# Mutating a minibinder against a type II secretion protein E domain

Our target was a bacterial type II secretion system protein E domain-containing protein.

Target sequence: MDIDEFVALSVKHNASDLHLCTGQRPMLRIDGELRGVAEAESVAPAQMATWCEALLTQEQRQQLQQNGQLDLALALAGGIRLRANFFLQNGGLSVALRRIASACPTLAELGTPEIVPAL

Starting binder sequence: SPALDALLDELADKLREAARDLRRAKSPEQQVEFARFHAPIIGGVLNRIEIQVRKDARAARAQ

The two are predicted to dock like this:
């Protein structure tokens, strides 16, 4: 199962948190209660590495290794915005995902030139 | 340091969450699962605290 499918499941159940931890099955927090995703396999190290490569830049991966954690916002298809906290823990890499309520965008400037950020 | 204080607060929060989840577990199997979930997360926060203490000590010397 890909990360987009876990996120969709989290939205369907109105979960506050989705936890993807290496060596454990995915976990949701629903109405304050923690529960595992039924019939899901444990997250393999290779699967977590694939997600990190897809979601993070090389600089962000370096920051994660150097600091032991990385906190960032992600945008997924369908207008889903998430706060992601990646962290190193004793069993490997983990990520906690939490939906962001639609925040008011204030500094998106129409007068600002379009700039393609360098990676 | 403010960075260390934030990590200490995170540790306290993670411990509180672990205790709440474990007390609410509905079976021994769920208790094991929750312990397996929380233990490495708490261990990771402790590791980050160690790293931050080393950074703070380095910064204090380099003044």
């Amino acid at each position: 199962m890909d990360i987009d499918e876990f996120v969709a499941l989290s939205v369907k159940h109105n979960a506050s948190d989705l936890h993807l931890c290496t060596g454990q099955r995915p976990m949701l927090r629903i109405d304050g209660e923690l529960r595992g995703v039924a019939e899901a396999e444990s997250v393999a190290p290779a699967q977590m590495a694939t997600w990190c490569e897809a979601l993070l830049t090389q600089e962000q991966r370096q920051q994660l290794q150097q600091n032991g954690q990385l906190d960032l916002a992600l945008a997924l298809a369908g207008g889903i915005r998430l706060r992601a906290n990646f962290f190193l823990q004793n069993g490997g890499l983990s990520v906690a995902l939490r939906r962001i309520a639609s925040a008011c965008p204030t500094l998106a400037e129409l007068g600002t030139p379009e700039i393609v950020p360098a990676l | 340091s403010p960075a260390l204080d934030a990590l200490l607060d995170e540790l306290a929060d993670k411990l509180r969450e672990a205790a709440r989840d474990l007390r609410r577990a509905k079976s021994p199997e769920q208790q094991v699962e929750f312990a397996r979930f929380h233990a490495p997360i708490i261990g990771g926060v402790l590791n980050r605290i160690e790293i931050q203490v080393r950074k703070d000590a380095r910064a204090a010397r380099a003044q």

Every structure and binding outcome here was predicted by computer, and none was measured.

## G43W

We began in the binder's second helix, where G43 had no steady contact with the target. The G43W variant kept about the predicted binding strength of the starting design, which remained our working design. The tryptophan lay against target Q89 and N90, so there was apparently room for bulk but little reward.

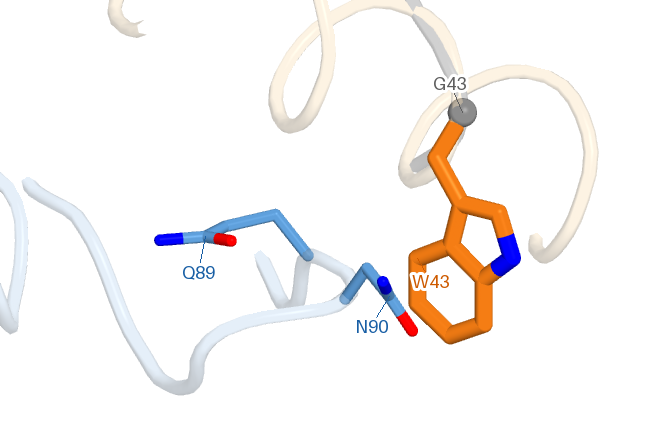
G43W beside target Q89 and N90, with the old side chain gray, the new one orange and target residues blue. Only one of the repeated predictions is pictured each time, with dashes for its possible hydrogen bonds; the text counts only contacts that most of the models share.

## E29D/K55R

Binder E29 made no lasting contact, while K55 hydrogen-bonded to target N67. E29D/K55R was predicted to preserve affinity, and we left the working design alone. D29 stayed off the interface. R55 kept the N67 bond and added one to the target's Q66 backbone, without evident benefit.

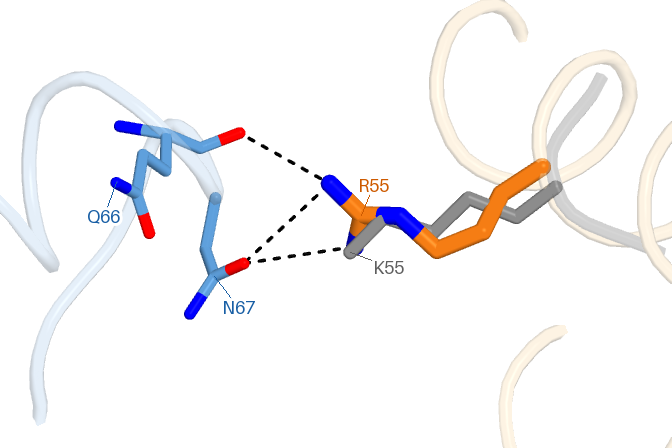
K55R with target Q66 and N67.

## R20Y/R48K

In the first helix, binder R20 sat near another positive charge, target R29. In the second, R48 rested on target G68 and Q69. Per the model, binding moved upward, and R20Y/R48K became the working design. Y20 only brushed target G32 and E33, and K48 grazed Q69. Relief of charge repulsion was a plausible reason, though neither mutation was tested alone.

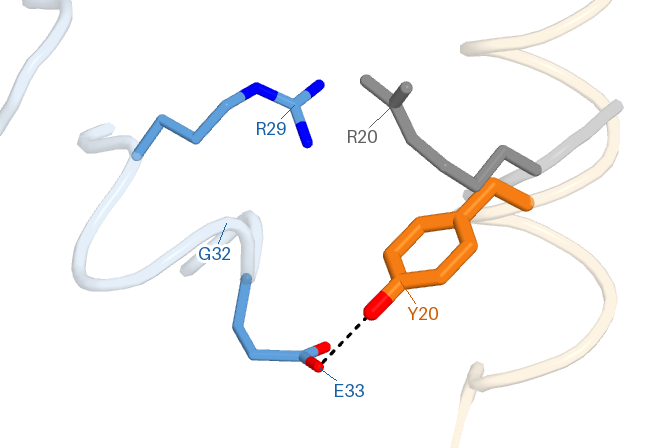
R20Y with target R29, G32 and E33.

## R24M/E33K/F34S

Binder R24 formed a salt bridge with target E33. The binder's own E33 paired with target R25, and F34 lay on target M27 and L34. Predicted affinity fell sharply, and the model could not place the binder reliably. Putting lysine opposite an arginine and stripping away a hydrophobic ring could each have contributed.

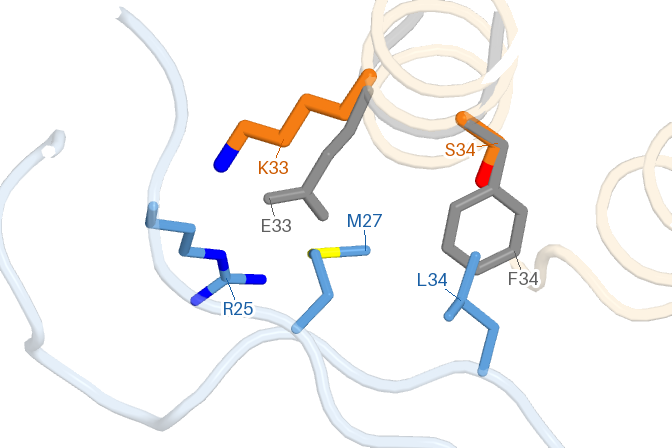
E33K/F34S laid onto the earlier design's pose, with target R25, M27 and L34.

## D21L/R24F

Binder D21 paired with target R29 and touched L34, while R24 paired with target E33. The D21L/R24F variant lost much of the working design's predicted strength. No trustworthy binding arrangement emerged, perhaps because two greasy side chains now had to face charged partners.

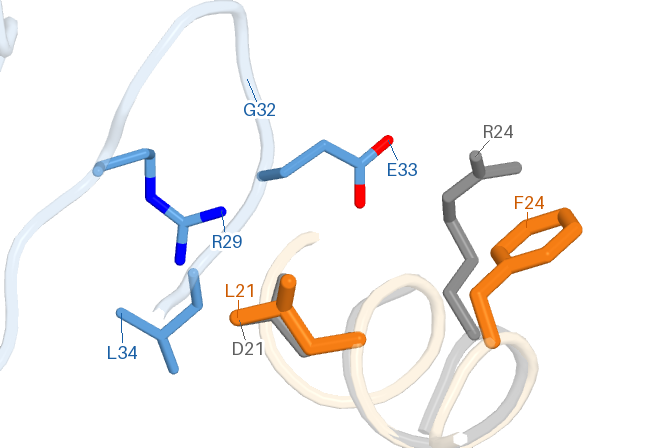
D21L/R24F laid onto the earlier design's pose, with target R29, G32, E33 and L34.

## P40I

Binder P40, in the middle of the second helix, touched target Q89. P40I was predicted to enhance affinity greatly, and we carried it forward. Isoleucine reached target C21 and Q24 as well as Q89, and the binder shifted. Its R36 lost a bond to the target's Q24 backbone, but N47 gained one to the L88 backbone, and K48 and I51 settled on target Q69 and N67. The branched side chain probably fitted better, and removing proline may have relaxed the helix.

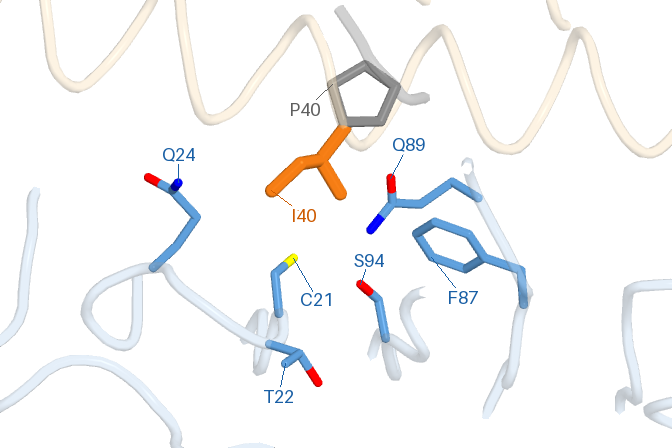
P40I with target C21, Q24, F87 and Q89.

## E33Y/F34Y/G43A

Binder E33 paired with target R25, F34 covered target M27 and L34, and G43 skimmed Q89. Modelled binding dropped steeply from the working design. Y33 kept contact with M27 but had no salt bridge. Y34 bonded to the target's L34 backbone but left M27, and A43 changed little. Binder Y20 and R24 also let go of target E33, suggesting that this whole edge had loosened.

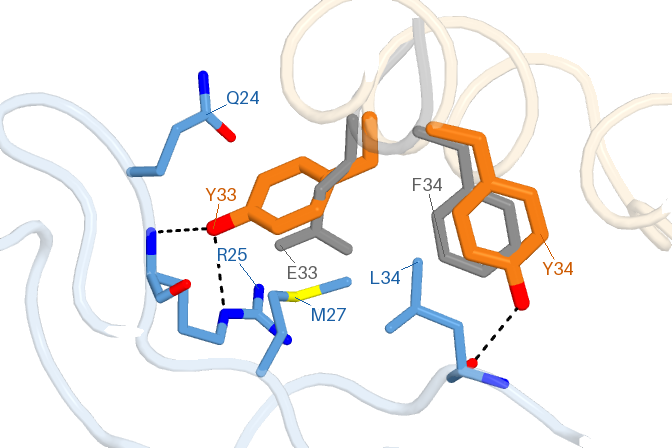
E33Y/F34Y with target R25, M27 and L34.

## H38R/G44T/N47Y

Binder H38 lightly touched target R29 and L34, G44 skimmed F87 through Q89, and N47 bonded to the L88 backbone. Expected affinity after these mutations was greatly reduced. R38 brought positive charge near target R29, T44 pressed on F87, and Y47 lost the backbone bond. Binder I41, I51 and K55 lost contacts too. Repulsion and crowding were both plausible causes.

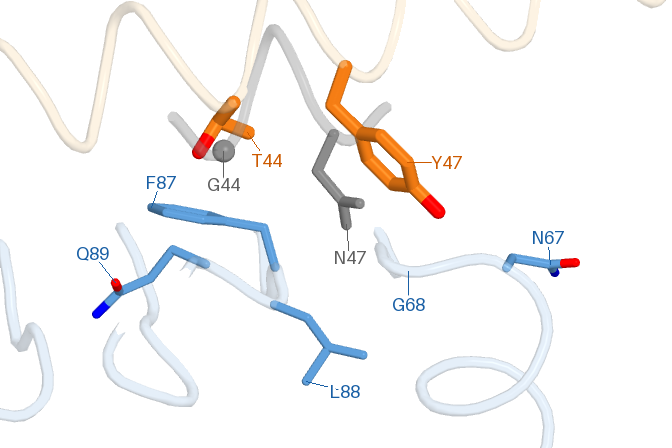
G44T/N47Y with target N67, G68, F87, L88 and Q89.

## I40V/N47E

Binder I40 contacted target C21, Q24 and Q89, and N47 held the L88 backbone. The I40V/N47E variant roughly matched the working design in predicted strength and was not adopted. Valine traded target Q89 for F87, while E47 touched Q89 and bonded to the N90 backbone. The new contacts seemed to stand in for the old.

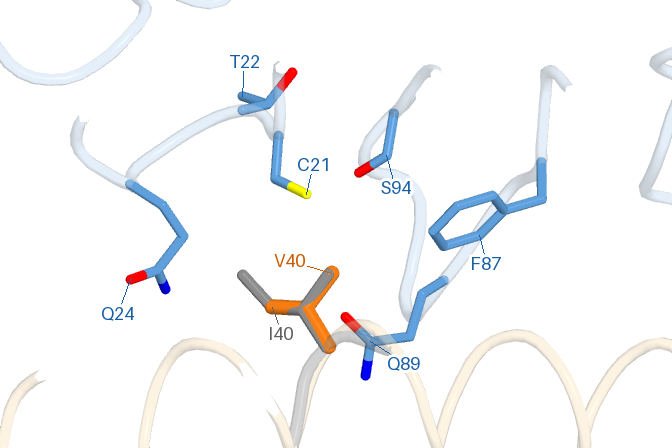
I40V with target C21, Q24, F87 and Q89.

## E33R/F37R

Binder E33 paired with target R25, and F37 spread across target H19, C21, M27 and L34. E33R/F37R was predicted to reduce affinity severely, leaving the binder's position uncertain. Arginine probably suited neither site, since one faced a positive charge and the other a largely nonpolar patch.

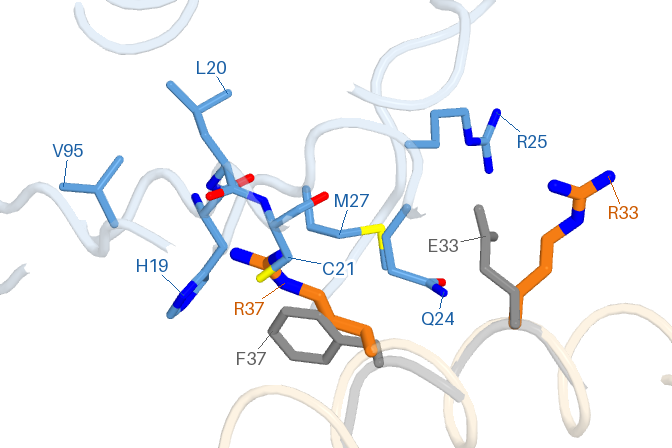
E33R/F37R laid onto the earlier design's pose, with target H19, C21, R25 and M27.

## D21H

Binder D21 made a salt bridge to target R29 and leaned on L34. Per the model, D21H moved binding downward. Histidine kept L34 and bonded to the target's G32 backbone, but the salt bridge vanished, as did the binder's I41 and K55 contacts. This single mutation argued for a negative charge opposite target R29.

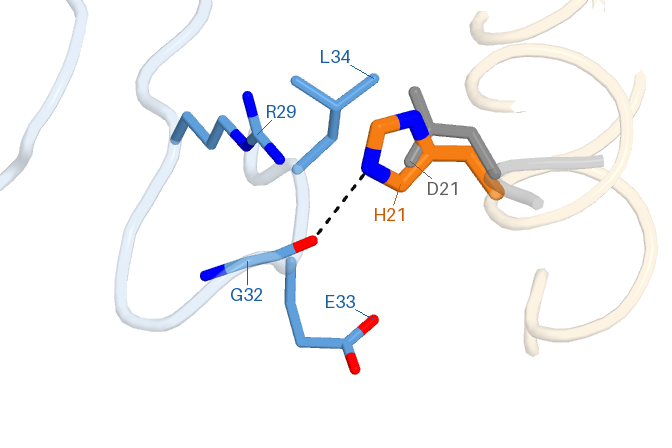
D21H with target R29, G32, E33 and L34.

## I40T/K48R/K55R

Binder I40 sat on target C21, Q24 and Q89, K48 on Q69, and K55 bonded to N67. Predicted affinity improved, and this variant became the working design. T40 nestled against target C21, F87 and Q89 and hydrogen-bonded to Q24. R48 regained target G68, R55 added the Q66 backbone, and binder R36 now engaged target G23 and Q24. Threonine's mix of branch and hydroxyl may have suited this partly polar site, but the credit belonged to all three mutations together.

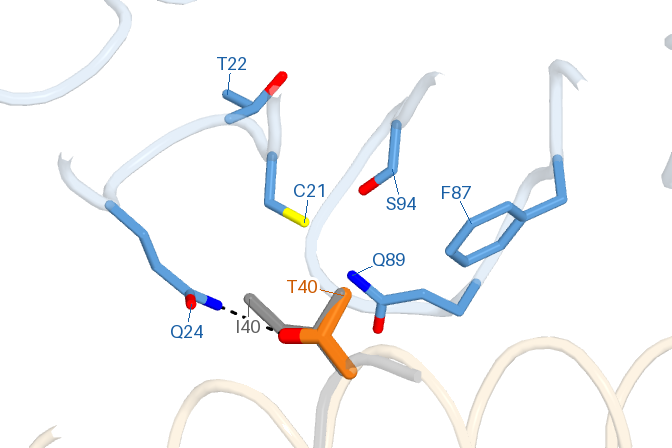
I40T with target C21, Q24, F87 and Q89.

## R24M/F37Y/I41G

Binder R24 paired with target E33, F37 covered the patch around target M27, and I41 rested on F87. This variant lost predicted strength against the working design. Y37 kept the ring's contacts and added a bond to target H19, but M24 had no steady partner and G41 hardly reached F87. Lost hydrophobic packing at position 41 was one likely cost.

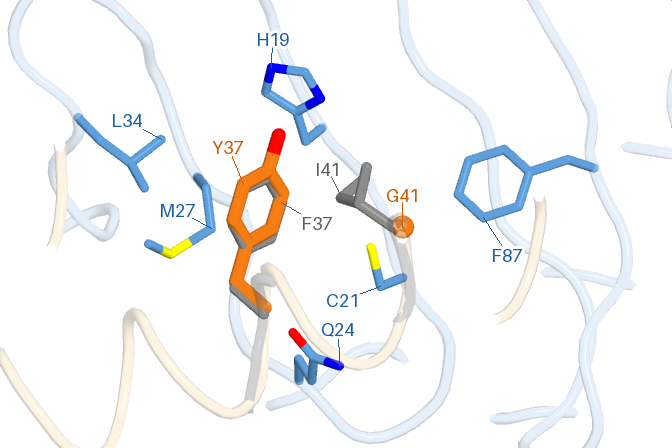
F37Y/I41G with target H19, C21, M27, L34 and F87.

## H38Q

Binder H38 only grazed target R29 and L34. H38Q was predicted to preserve affinity, so we kept histidine. Glutamine made the same glancing contacts, as we might expect at a peripheral position.

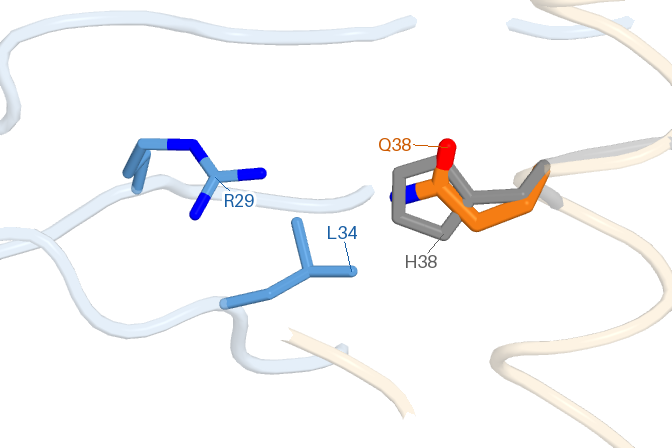
H38Q with target R29 and L34.

## R24S

Binder R24 lay against target E33 in a salt bridge. Per the model, R24S moved binding neither up nor down, and the working design stood. Serine scarcely reached target E33, but binder Y20 now packed against it and hydrogen-bonded to it, possibly compensating. The bridge looked dispensable here, which cautioned against blaming position 24 for the earlier losses.

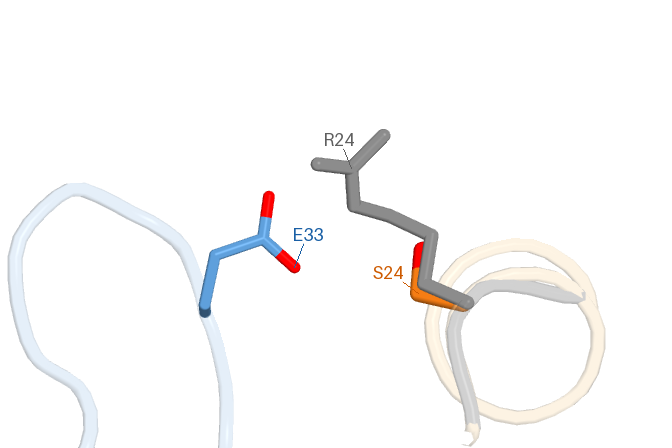
R24S with target E33.

## R36L/I41Q/I51S

Binder R36 bonded to the target's G23 backbone and touched Q24, while I41 lay on target F87 and I51 on N67. Computed affinity was reduced. L36 kept only Q24, Q41 made faint contacts, and S51 made no steady ones. Binder F37 and T40 also slipped off target C21, so the cost probably came from weaker packing along the helix.

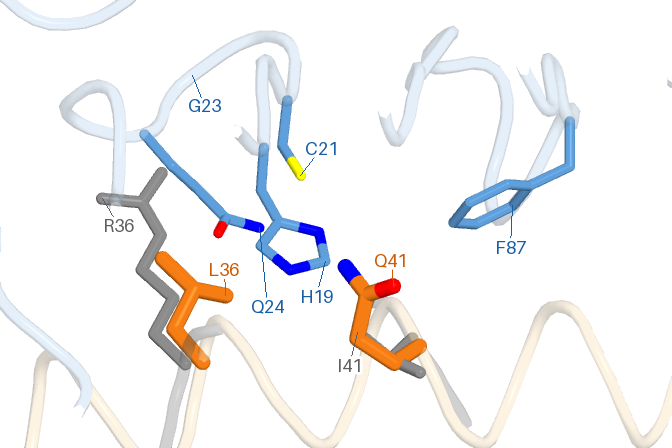
R36L/I41Q with target C21, G23, Q24 and F87.

## Y20K/G44I

Binder Y20 brushed target G32 and E33, and G44 skimmed target F87 through Q89. The Y20K/G44I variant was weaker than the working design in the prediction. K20 bonded to the target's G32 backbone but restored positive charge near R29. I44 pressed on target F87 and Q89, while binder T40 lost F87. Either mutation could have been responsible.

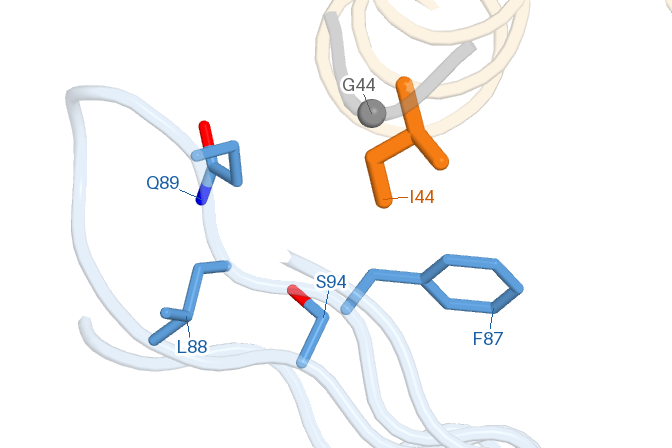
G44I with target F87, L88 and Q89.

## R36A/G43H/R48W

Binder R36 engaged target G23 and Q24, G43 barely met Q89, and R48 lay on G68 and Q69. These mutations were predicted to reduce affinity. A36 lost the G23 bond, H43 touched target N90, and W48 kept only Q69. Binder N47 also released the target's L88 backbone. The new rings apparently could not make up for the two arginines.

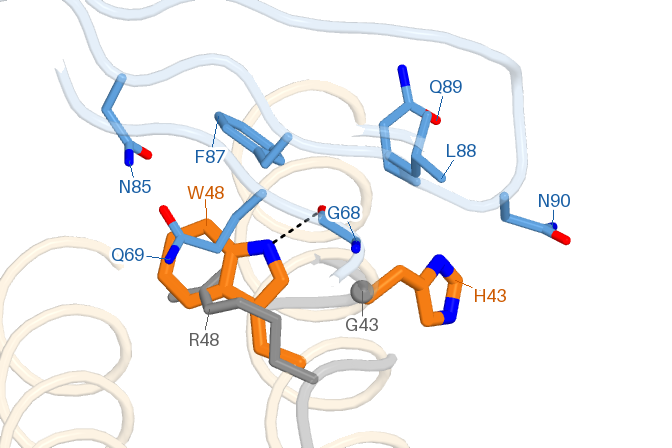
G43H/R48W with target G68, Q69, Q89 and N90.

## G44I

Binder G44 lay close to target F87, L88 and Q89, hardly touching them. Per the model, G44I alone moved binding downward. Isoleucine packed against F87 and Q89, and some contacts formed elsewhere, but binder T40 lost target F87, R36 lost G23, and E33 packed less closely on R25. Glycine probably let the helix sit close, whereas a branched side chain acted as a wedge.

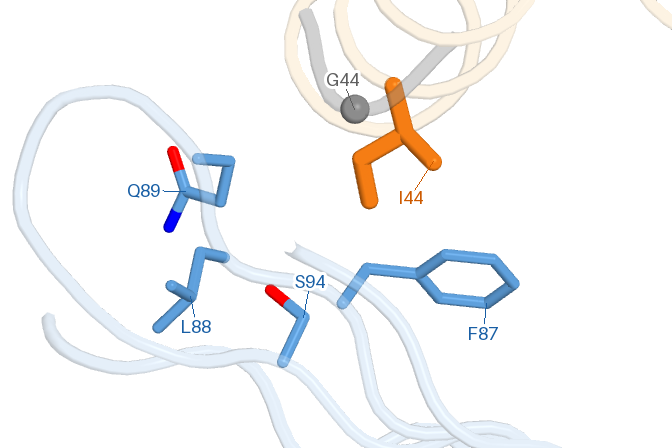
G44I with target F87, L88, Q89 and S94.

## What this target wants from a binder

The best design overall came from I40T/K48R/K55R and differed from the start by R20Y/P40T/K55R. It was predicted to bind far better than the starting design, with a confidently modelled interface.

Final binder sequence: SPALDALLDELADKLREAAYDLRRAKSPEQQVEFARFHATIIGGVLNRIEIQVRRDARAARAQ

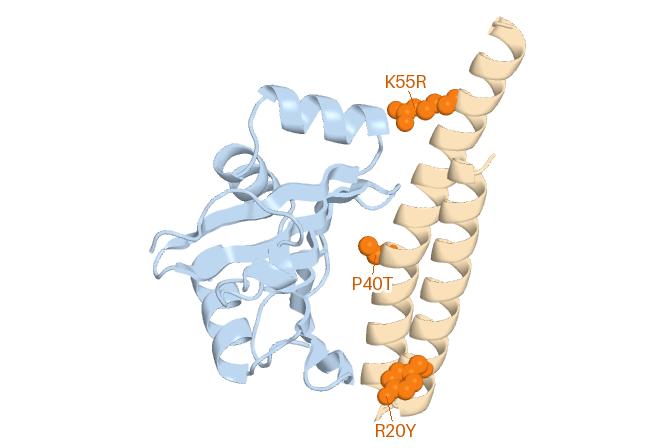
The final complex, with the target pale blue, the binder pale orange and side chains that differ from the start as orange spheres.

The predictions favored a hydrophobic center, with binder F34 and F37 over target M27 and L34, and I41 on target F87, although these were only mutated in combinations. The clearest gain came at binder position 40, where isoleucine, valine and threonine, all compact and branched, served well beside target C21 and Q24.

Around that center, the favored design placed binder E17 and D21 opposite target R29, and binder E33 opposite target R25. Binder R36 and N47 bonded to the target backbone, while R48, I51 and R55 covered target Q66 through Q69. Binder positions 24, 38 and 43 each tolerated a single substitution.

The predictions argued against proline at binder position 40, bulk in place of G44, and losing the acid at 21. Less directly, they disfavored positive charge near target R25 or R29, and charged or very small residues in the hydrophobic center.